Nanobody variants against a Treponema nucleotidyltransferase domain

A phenylalanine in the target's N-terminal loop was the landmark of this site, which also took in nearby helices, loops and strands. The target was a polymerase beta nucleotidyltransferase domain-containing protein from Treponema, and the binder was a 121-residue nanobody.

Target sequence: MMAFGLTLKQEKIINEIFSKYSQIKKVVVYGSRAKGNFQEGSDIDLTIIEEEIPSSVLLELVNDFDDSLLPIKVDISIFSKLTNQDLIDHIKRVGQVFYQK

Starting binder: EVQLVESGGGVVQPGGSLRLSCAASGFTLSDYTMYWYRQAAGIERELIARIYIAGGTEYVDSVKGRFTISRDNSENTMYLQMNSLRAEDTGLYYCAKDTPIDVKNPGELIWGQGTLVTVSS

This is the structural model for those sequences.
Amino acid sequence: MMAFGLTLKQEKIINEIFSKYSQIKKVVVYGSRAKGNFQEGSDIDLTIIEEEIPSSVLLELVNDFDDSLLPIKVDISIFSKLTNQDLIDHIKRVGQVFYQK
Amino acid sequence: EVQLVESGGGVVQPGGSLRLSCAASGFTLSDYTMYWYRQAAGIERELIARIYIAGGTEYVDSVKGRFTISRDNSENTMYLQMNSLRAEDTGLYYCAKDTPIDVKNPGELIWGQGTLVTVSS
């Protein structure tokens, strides 16, 4: 059960994109979709747990989401590379597993 | 000390209703996303319902329209109202609490002991 305000079609698109990359095993959602105070058009804020993601994989992943039919913006980061402490604390407190290979 | 104590399980006939409770202590329940899981014999635990920090709810398709998750913040207690029960709903029911994300163990949950629901004629 992924949901976070996503339709089944949107869940399928996102799962298919992530499944292309063997390096990505666990992704965490944070922000309004994790807290449950999102609107239909809200961005989805995602962070990848694996530390050693090549820059080329991340760029390709971002391009896949940009090329997709998703009607919402997907914001993707690597958790271990985040430097804003307030954001890190937010993710730790409210983050939920979104995708797990 | 964080504790979750489930209650309200029992034996019920198909079509019947039960209300499960999850009494929380050691933390403020509304500060965290809370969950109901169930486990049938020989199967892994299945997430069936979620209540977000902001109060919104989500359900797995097999229980939508029959089960309602809710909370009473003044009693620090979460509930699962189960209506139109079916034999397939038989199992152990657990409430669960999020924990802070950790790079090595993201998605670890704190669990209650479970309460048994048996749906049989």

All structures were computed, and every verdict on binding came from assessing those modelled interfaces, with nothing measured. Residues are numbered sequentially along each chain, without an antibody numbering scheme. Each variant was made from, and compared with, the best design so far, called the baseline.

The change p.Asp98Gln replaced a CDR3 aspartate that only grazed target Gly95 and Gln96. It gave a large gain in predicted affinity and became the baseline. The glutamine hydrogen-bonded to the backbone of target Gly95 and Val97, and binder Asp31 and Tyr32 engaged target Arg93, although binder Glu58 lost its bond to target Gly5. An amide can donate hydrogen bonds to backbone carbonyls where a carboxylate cannot, which probably explained the gain.

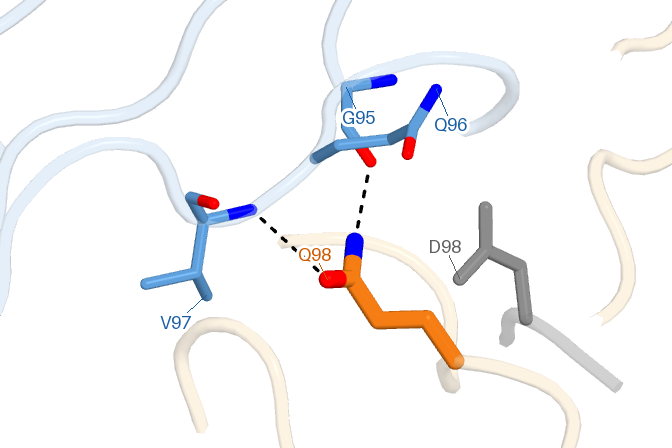
The change p.Asp98Gln, with the old side chain in gray, the new one in orange and target Gly95, Gln96 and Val97 in blue. Only one of the repeated predictions is pictured each time, with dashes for its possible hydrogen bonds; the description keeps to bonds found in a majority of the models.

Further along CDR3, p.Pro106Val replaced a proline that lay against target Lys26 and Ile49 and bonded to Lys26 through its backbone. With valine introduced, predicted affinity rose, and the change was carried forward. Valine kept the same partners, while binder Gln98 lost its bond to target Val97 and binder Val103 left target Glu51. These contacts did not explain the improvement; a better fit or a less constrained loop may have contributed.

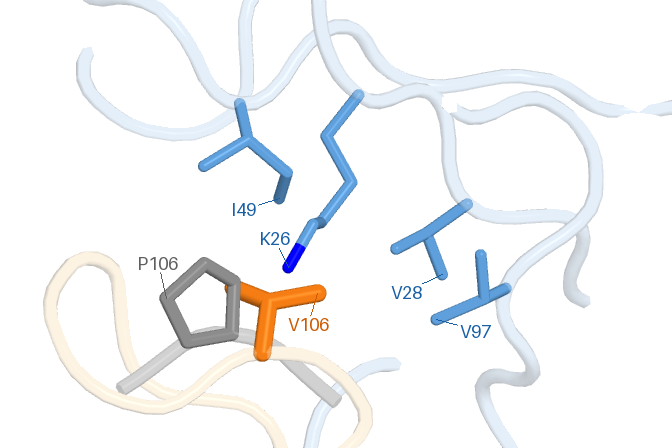
The change p.Pro106Val beside target Lys26, Val28, Ile49 and Val97.

The variant p.Val106Leu lengthened the side chain resting on target Lys26 and Ile49. The computed result was a major setback, and valine stayed. Leucine reached the same residues and binder Glu58 regained its bond to target Gly5, but binder Ile101 no longer nestled against target Lys92. The extra bulk may have nudged CDR3 out of position.

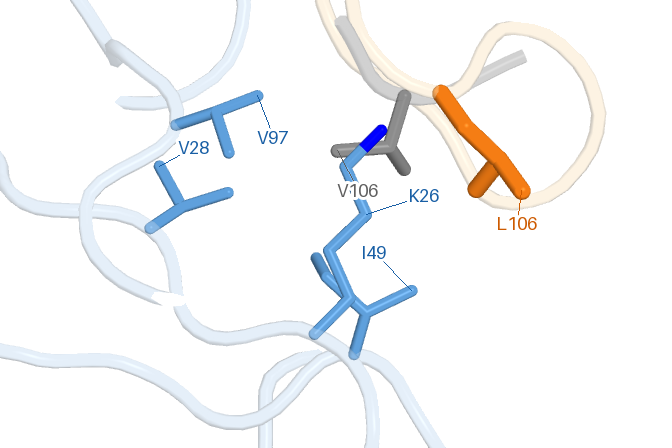
The change p.Val106Leu beside target Lys26, Val28, Ile49 and Val97.

In CDR2, p.Arg50Ala removed a long, charged side chain that leaned on target Phe4. Its predicted effect was to strengthen binding, and it joined the baseline. Binder Ala50, Tyr52 and Glu58 all met target Met2, and Glu58 bonded to the backbone of target Ala3, while binder Leu47 and Val60 let go of target Met1. The small residue probably made room for the hydrophobic side chain of Met2 to settle against CDR2.

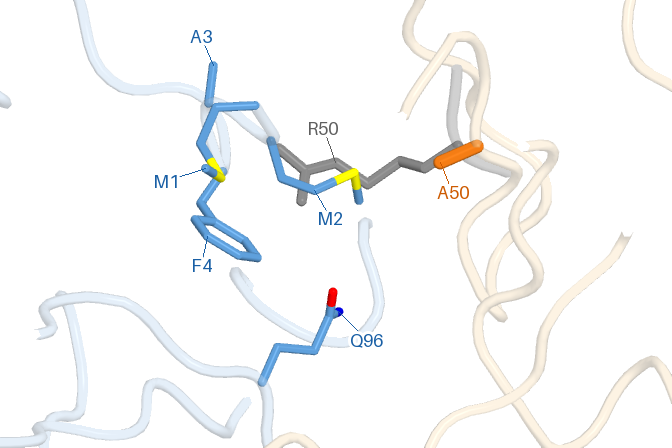
The change p.Arg50Ala with target Met1, Met2, Ala3, Phe4 and Gln96.

The variant p.Ile101Arg altered a CDR3 isoleucine that sat among target Val28, Lys92 and Gly95 and shared a backbone-to-backbone hydrogen bond with Lys92. With arginine in place, the binder was predicted to fall far short of the baseline. No reliable binding arrangement emerged, so its contacts could not be read. A long cation was presumably a poor match for a partly nonpolar spot bordered by lysine.

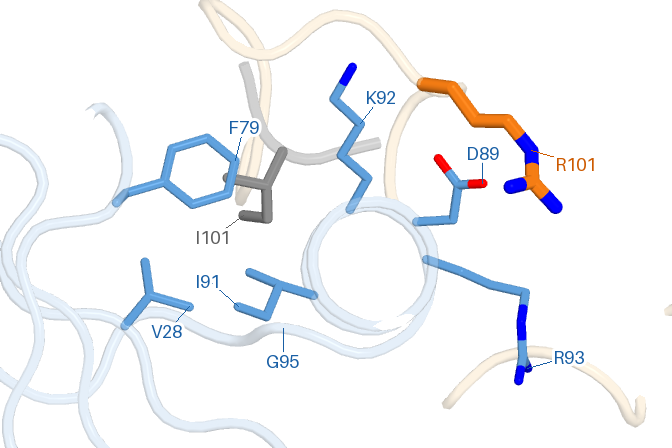
The p.Ile101Arg variant laid onto the earlier design's pose, near target Val28, Ile91, Lys92 and Gly95.

In CDR1, p.Tyr32Glu exchanged a ring lying against target Arg93 for an acid. Predicted affinity was roughly at parity, and the baseline stood. Glutamate only brushed the arginine, so the opposite charges formed no close pair. Binder Asp31 and Thr33 lost hydrogen bonds to target Arg93 and Gln96, respectively, perhaps offset by new contacts with the target's N-terminal methionines.

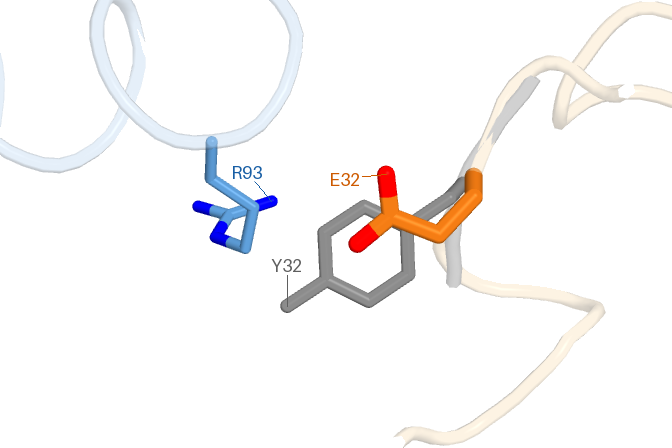
The change p.Tyr32Glu next to target Arg93.

The change p.Val106Lys put a flexible, charged residue where valine touched target Lys26 and Ile49. With it introduced, modelled affinity fell sharply. Lysine preserved the local contacts, but binder Ile101 lost its packing against target Lys92, as it had with leucine. Excess length was a plausible shared cause, and a positive charge beside target Lys26 may have added to the cost.

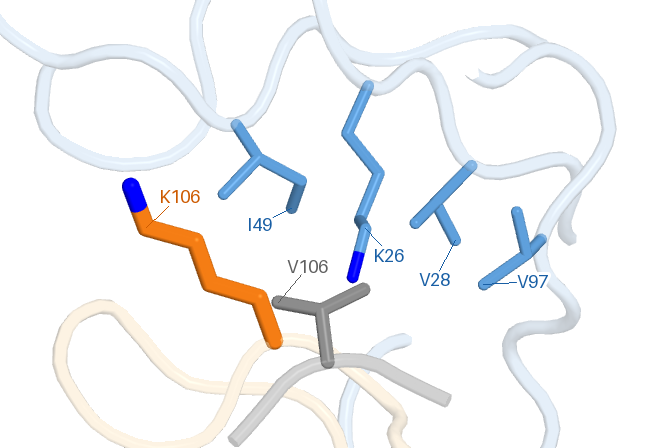
The change p.Val106Lys beside target Lys26, Val28, Ile49 and Val97.

The variant p.Glu58Met replaced a CDR2 glutamate that contacted target Met2 and Ala3 and hydrogen-bonded to the Ala3 backbone. In the prediction this was a setback. Methionine still touched Met2 but lost Ala3 altogether. Hydrophobic contact alone seemed a poor substitute for a carboxylate able to accept a hydrogen bond from the target's main chain.

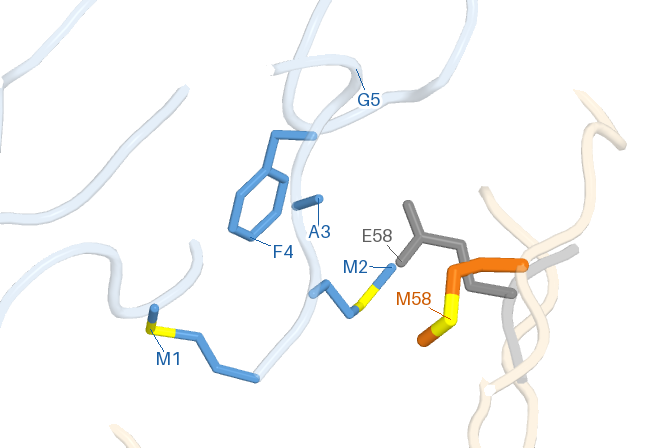
The change p.Glu58Met along target residues Met1 to Gly5.

Also in CDR2, p.Tyr52Leu replaced a tyrosine that lay among target Met2, Phe4, Ala34, Lys35 and Gly36 and bonded to the Phe4 backbone. The change was predicted to weaken binding greatly. Leucine retained Met2, Lys35 and Gly36 but reached neither Phe4 nor Ala34, and binder Glu58 came away from target Ala3. The shorter side chain apparently could not bridge these separate stretches of the target as fully.

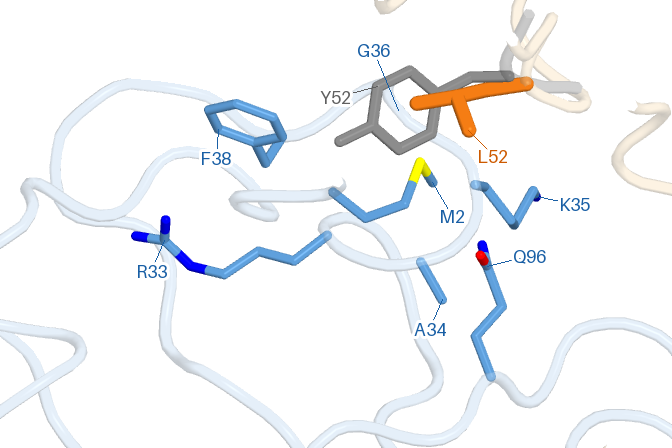
The change p.Tyr52Leu among target Met2, Ala34, Lys35 and Gly36.

The change p.Asp31Ala trimmed a CDR1 residue whose backbone bonded to target Arg93. With alanine in place, the binder appeared to match the baseline in predicted affinity, and the change was not kept. The bond survived, although binder Pro100 lost contact with target Lys92. Because the interaction used the binder's main chain, the acidic side chain probably mattered little.

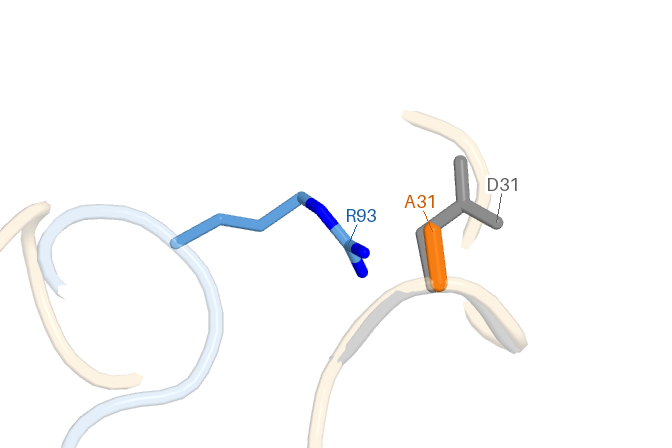
The change p.Asp31Ala next to target Arg93.

The variant p.Tyr52Phe removed only the hydroxyl from the tyrosine bonded to the backbone of target Phe4. The result was a large loss of predicted affinity. The ring kept most of its neighbors and added target Gln96, but the hydrogen bond and the contact with target Ala34 disappeared. Binder Ile53 also lost its backbone bond to target Lys35, and CDR1 released target Arg93. The hydroxyl probably helped set the position of the wider interface.

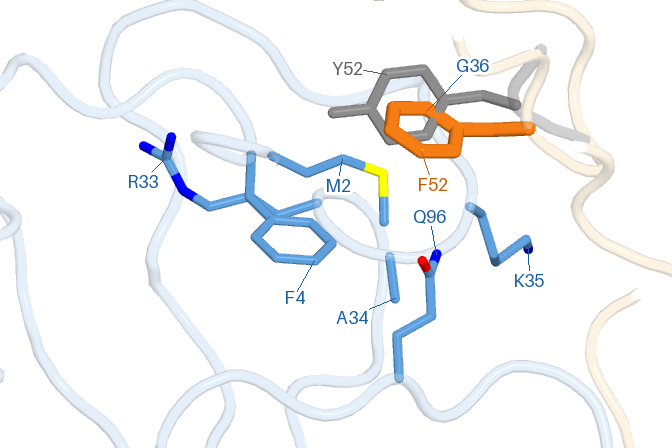
The change p.Tyr52Phe among target Met2, Phe4, Lys35, Gly36 and Gln96.

The change p.Val106Trp placed a bulky aromatic at the CDR3 position facing target Lys26 and Ile49. With it introduced, computed affinity dropped steeply. Tryptophan spread over target Val28, Ile49, Ile91 and Gly95 but gave up Lys26, including the hydrogen bond. Binder Asp31 and Pro100 also lost their holds on target Arg93 and Lys92. The ring probably found its new neighbors at the expense of the loop's fit.

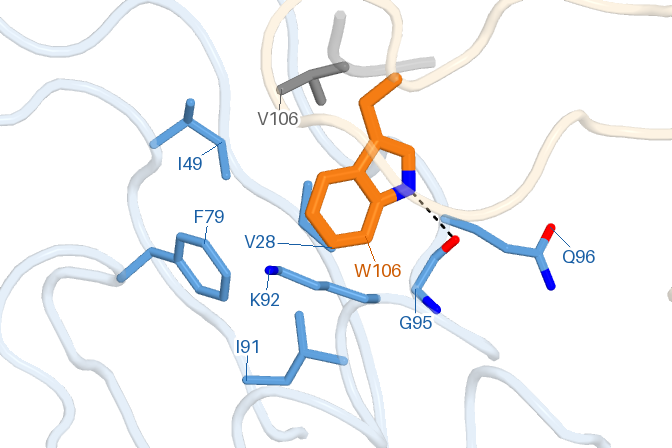
The change p.Val106Trp with target Val28, Ile49, Ile91 and Gly95.

The variant p.Gln98Ser shortened the CDR3 side chain that bonded to the backbone of target Gly95. The modelled outcome was a step back. Serine made no lasting contact with the target, and binder Asp31 and Tyr32 lost target Arg93. Although serine can donate a hydrogen bond, it was probably too short to span this gap.

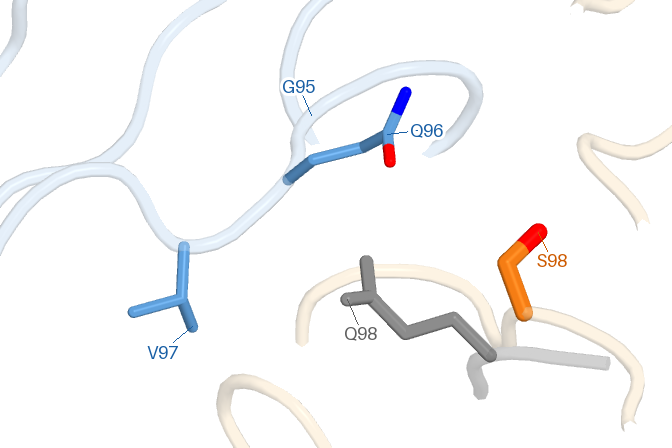
The change p.Gln98Ser facing target Gly95, Gln96 and Val97.

The change p.Tyr52Gln substituted a flexible amide for the ring lying between target Phe4 and the stretch from Ala34 to Gly36. Its computed effect was to weaken binding severely. Glutamine bonded to the backbone of target Arg33 and Ala34 but lost Phe4, and CDR1 again left target Arg93. Hydrogen bonds to other partners seemed unable to replace the tyrosine's reach to the N-terminal loop.

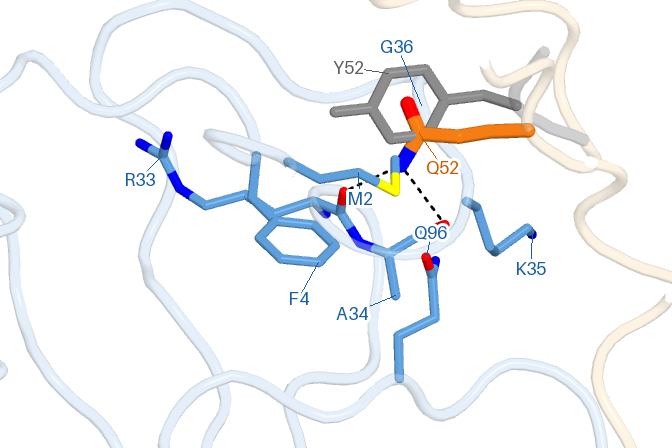
The change p.Tyr52Gln among target Met2, Phe4, Arg33, Ala34 and Lys35.

In CDR1, p.Tyr35Thr replaced a tyrosine hydrogen-bonded to target Gln96. With threonine in place, the binder was predicted to bind about as well as the baseline, which was retained. Threonine had no persistent target partner, while binder Thr33 and Leu47 picked up target Met2 and Met1. Either the lost bond was worth little or these contacts made up for it.

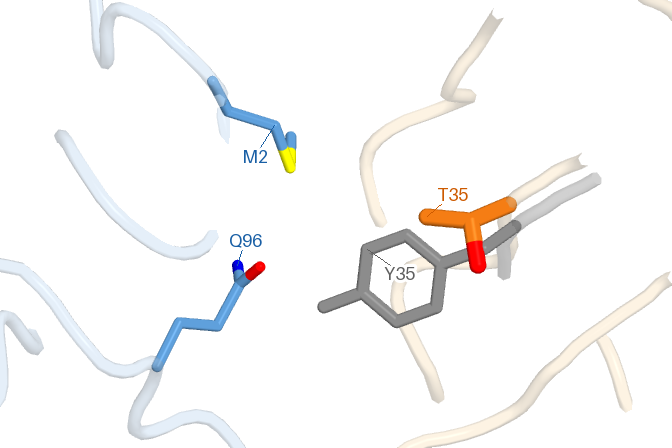
The change p.Tyr35Thr near target Met2 and Gln96.

The variant p.Gln98Glu turned the amide bonded to target Gly95 into an acid of nearly identical shape. It brought a large loss in predicted affinity. Glutamate merely skimmed target Gly95 and Gln96, as the starting aspartate had. Length alone thus seemed insufficient: the position apparently needed a donor, and a negative charge near backbone carbonyls could explain why glutamate fared worse than serine.

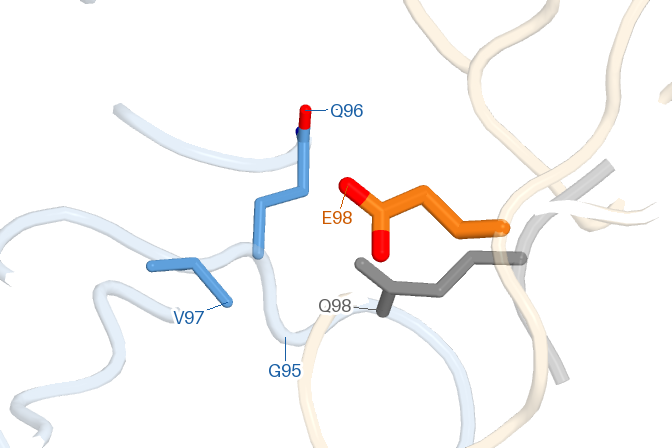
The change p.Gln98Glu facing target Gly95, Gln96 and Val97.

The change p.Ile101Asp put a short acid in place of the isoleucine seated against target Val28, Lys92 and Gly95. With it introduced, expected affinity fell far below the baseline. Aspartate held no stable contact, and binder Val106 lost its packing against target Lys26 and Ile49. Since either charge fared badly here, the isoleucine probably served as a hydrophobic anchor for CDR3.

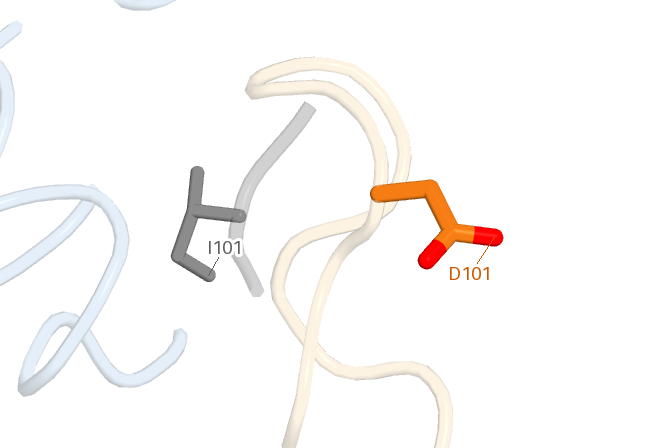
The change p.Ile101Asp, with the old binder laid onto the new pose and no target residue near enough to be drawn.

The variant p.Pro100Val replaced the CDR3 proline resting on target Lys92. The prediction amounted to a major setback. Valine made only glancing contact with the lysine. That alone was an unlikely explanation, since the neutral variants p.Asp31Ala and p.Tyr35Thr had also lost this packing. Proline's rigid ring may instead have shaped the loop to present binder Ile101.

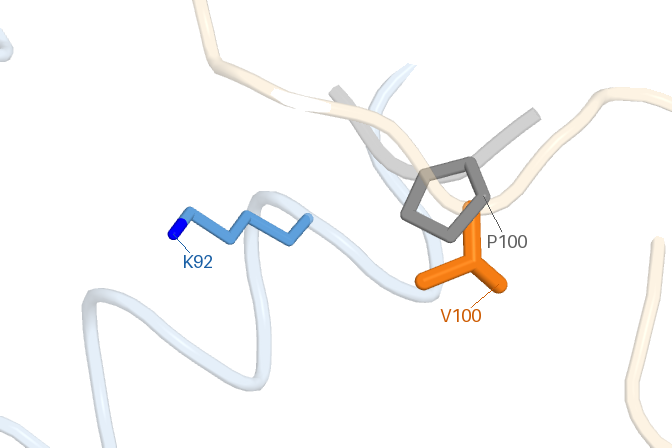
The change p.Pro100Val next to target Lys92.

The best design overall was p.Arg50Ala/p.Asp98Gln/p.Pro106Val. It ranked far above the start in predicted binding, and its interface was modelled with confidence.

Final binder: EVQLVESGGGVVQPGGSLRLSCAASGFTLSDYTMYWYRQAAGIERELIAAIYIAGGTEYVDSVKGRFTISRDNSENTMYLQMNSLRAEDTGLYYCAKQTPIDVKNVGELIWGQGTLVTVSS

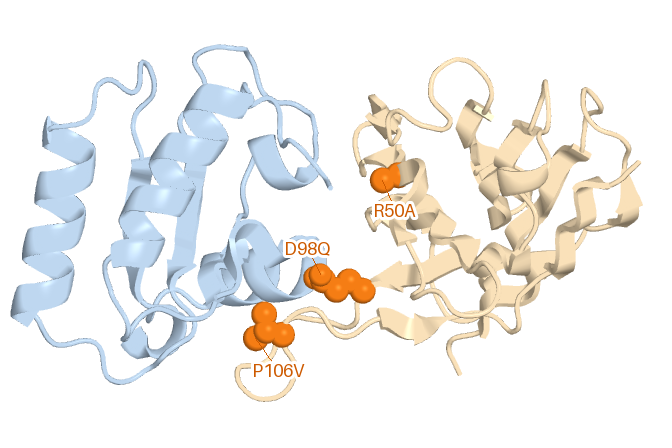
The whole final complex, with the target in pale blue, the binder in pale orange and the side chains that differ from the start as orange spheres.

Taken together, the predictions favored an interface carried by CDR2 and CDR3. In CDR2, they called for tyrosine at binder position 52, with both its ring and the hydroxyl reaching the backbone of target Phe4. They also preferred a small residue at 50, leaving space for target Met2, and glutamate at 58 to bond to the target's N-terminal backbone. In CDR3, they favored glutamine at 98 as a neutral donor long enough to reach target Gly95, proline at 100, hydrophobic isoleucine at 101 against target Val28 and Lys92, and compact valine at 106 against target Lys26 and Ile49. Binder positions 31, 32 and 35 each tolerated the one substitution tried. The predictions argued against an acid or a short side chain at 98, either charge at 101, anything larger than valine at 106, and giving up the proline at 100 or the tyrosine at 52, even for phenylalanine.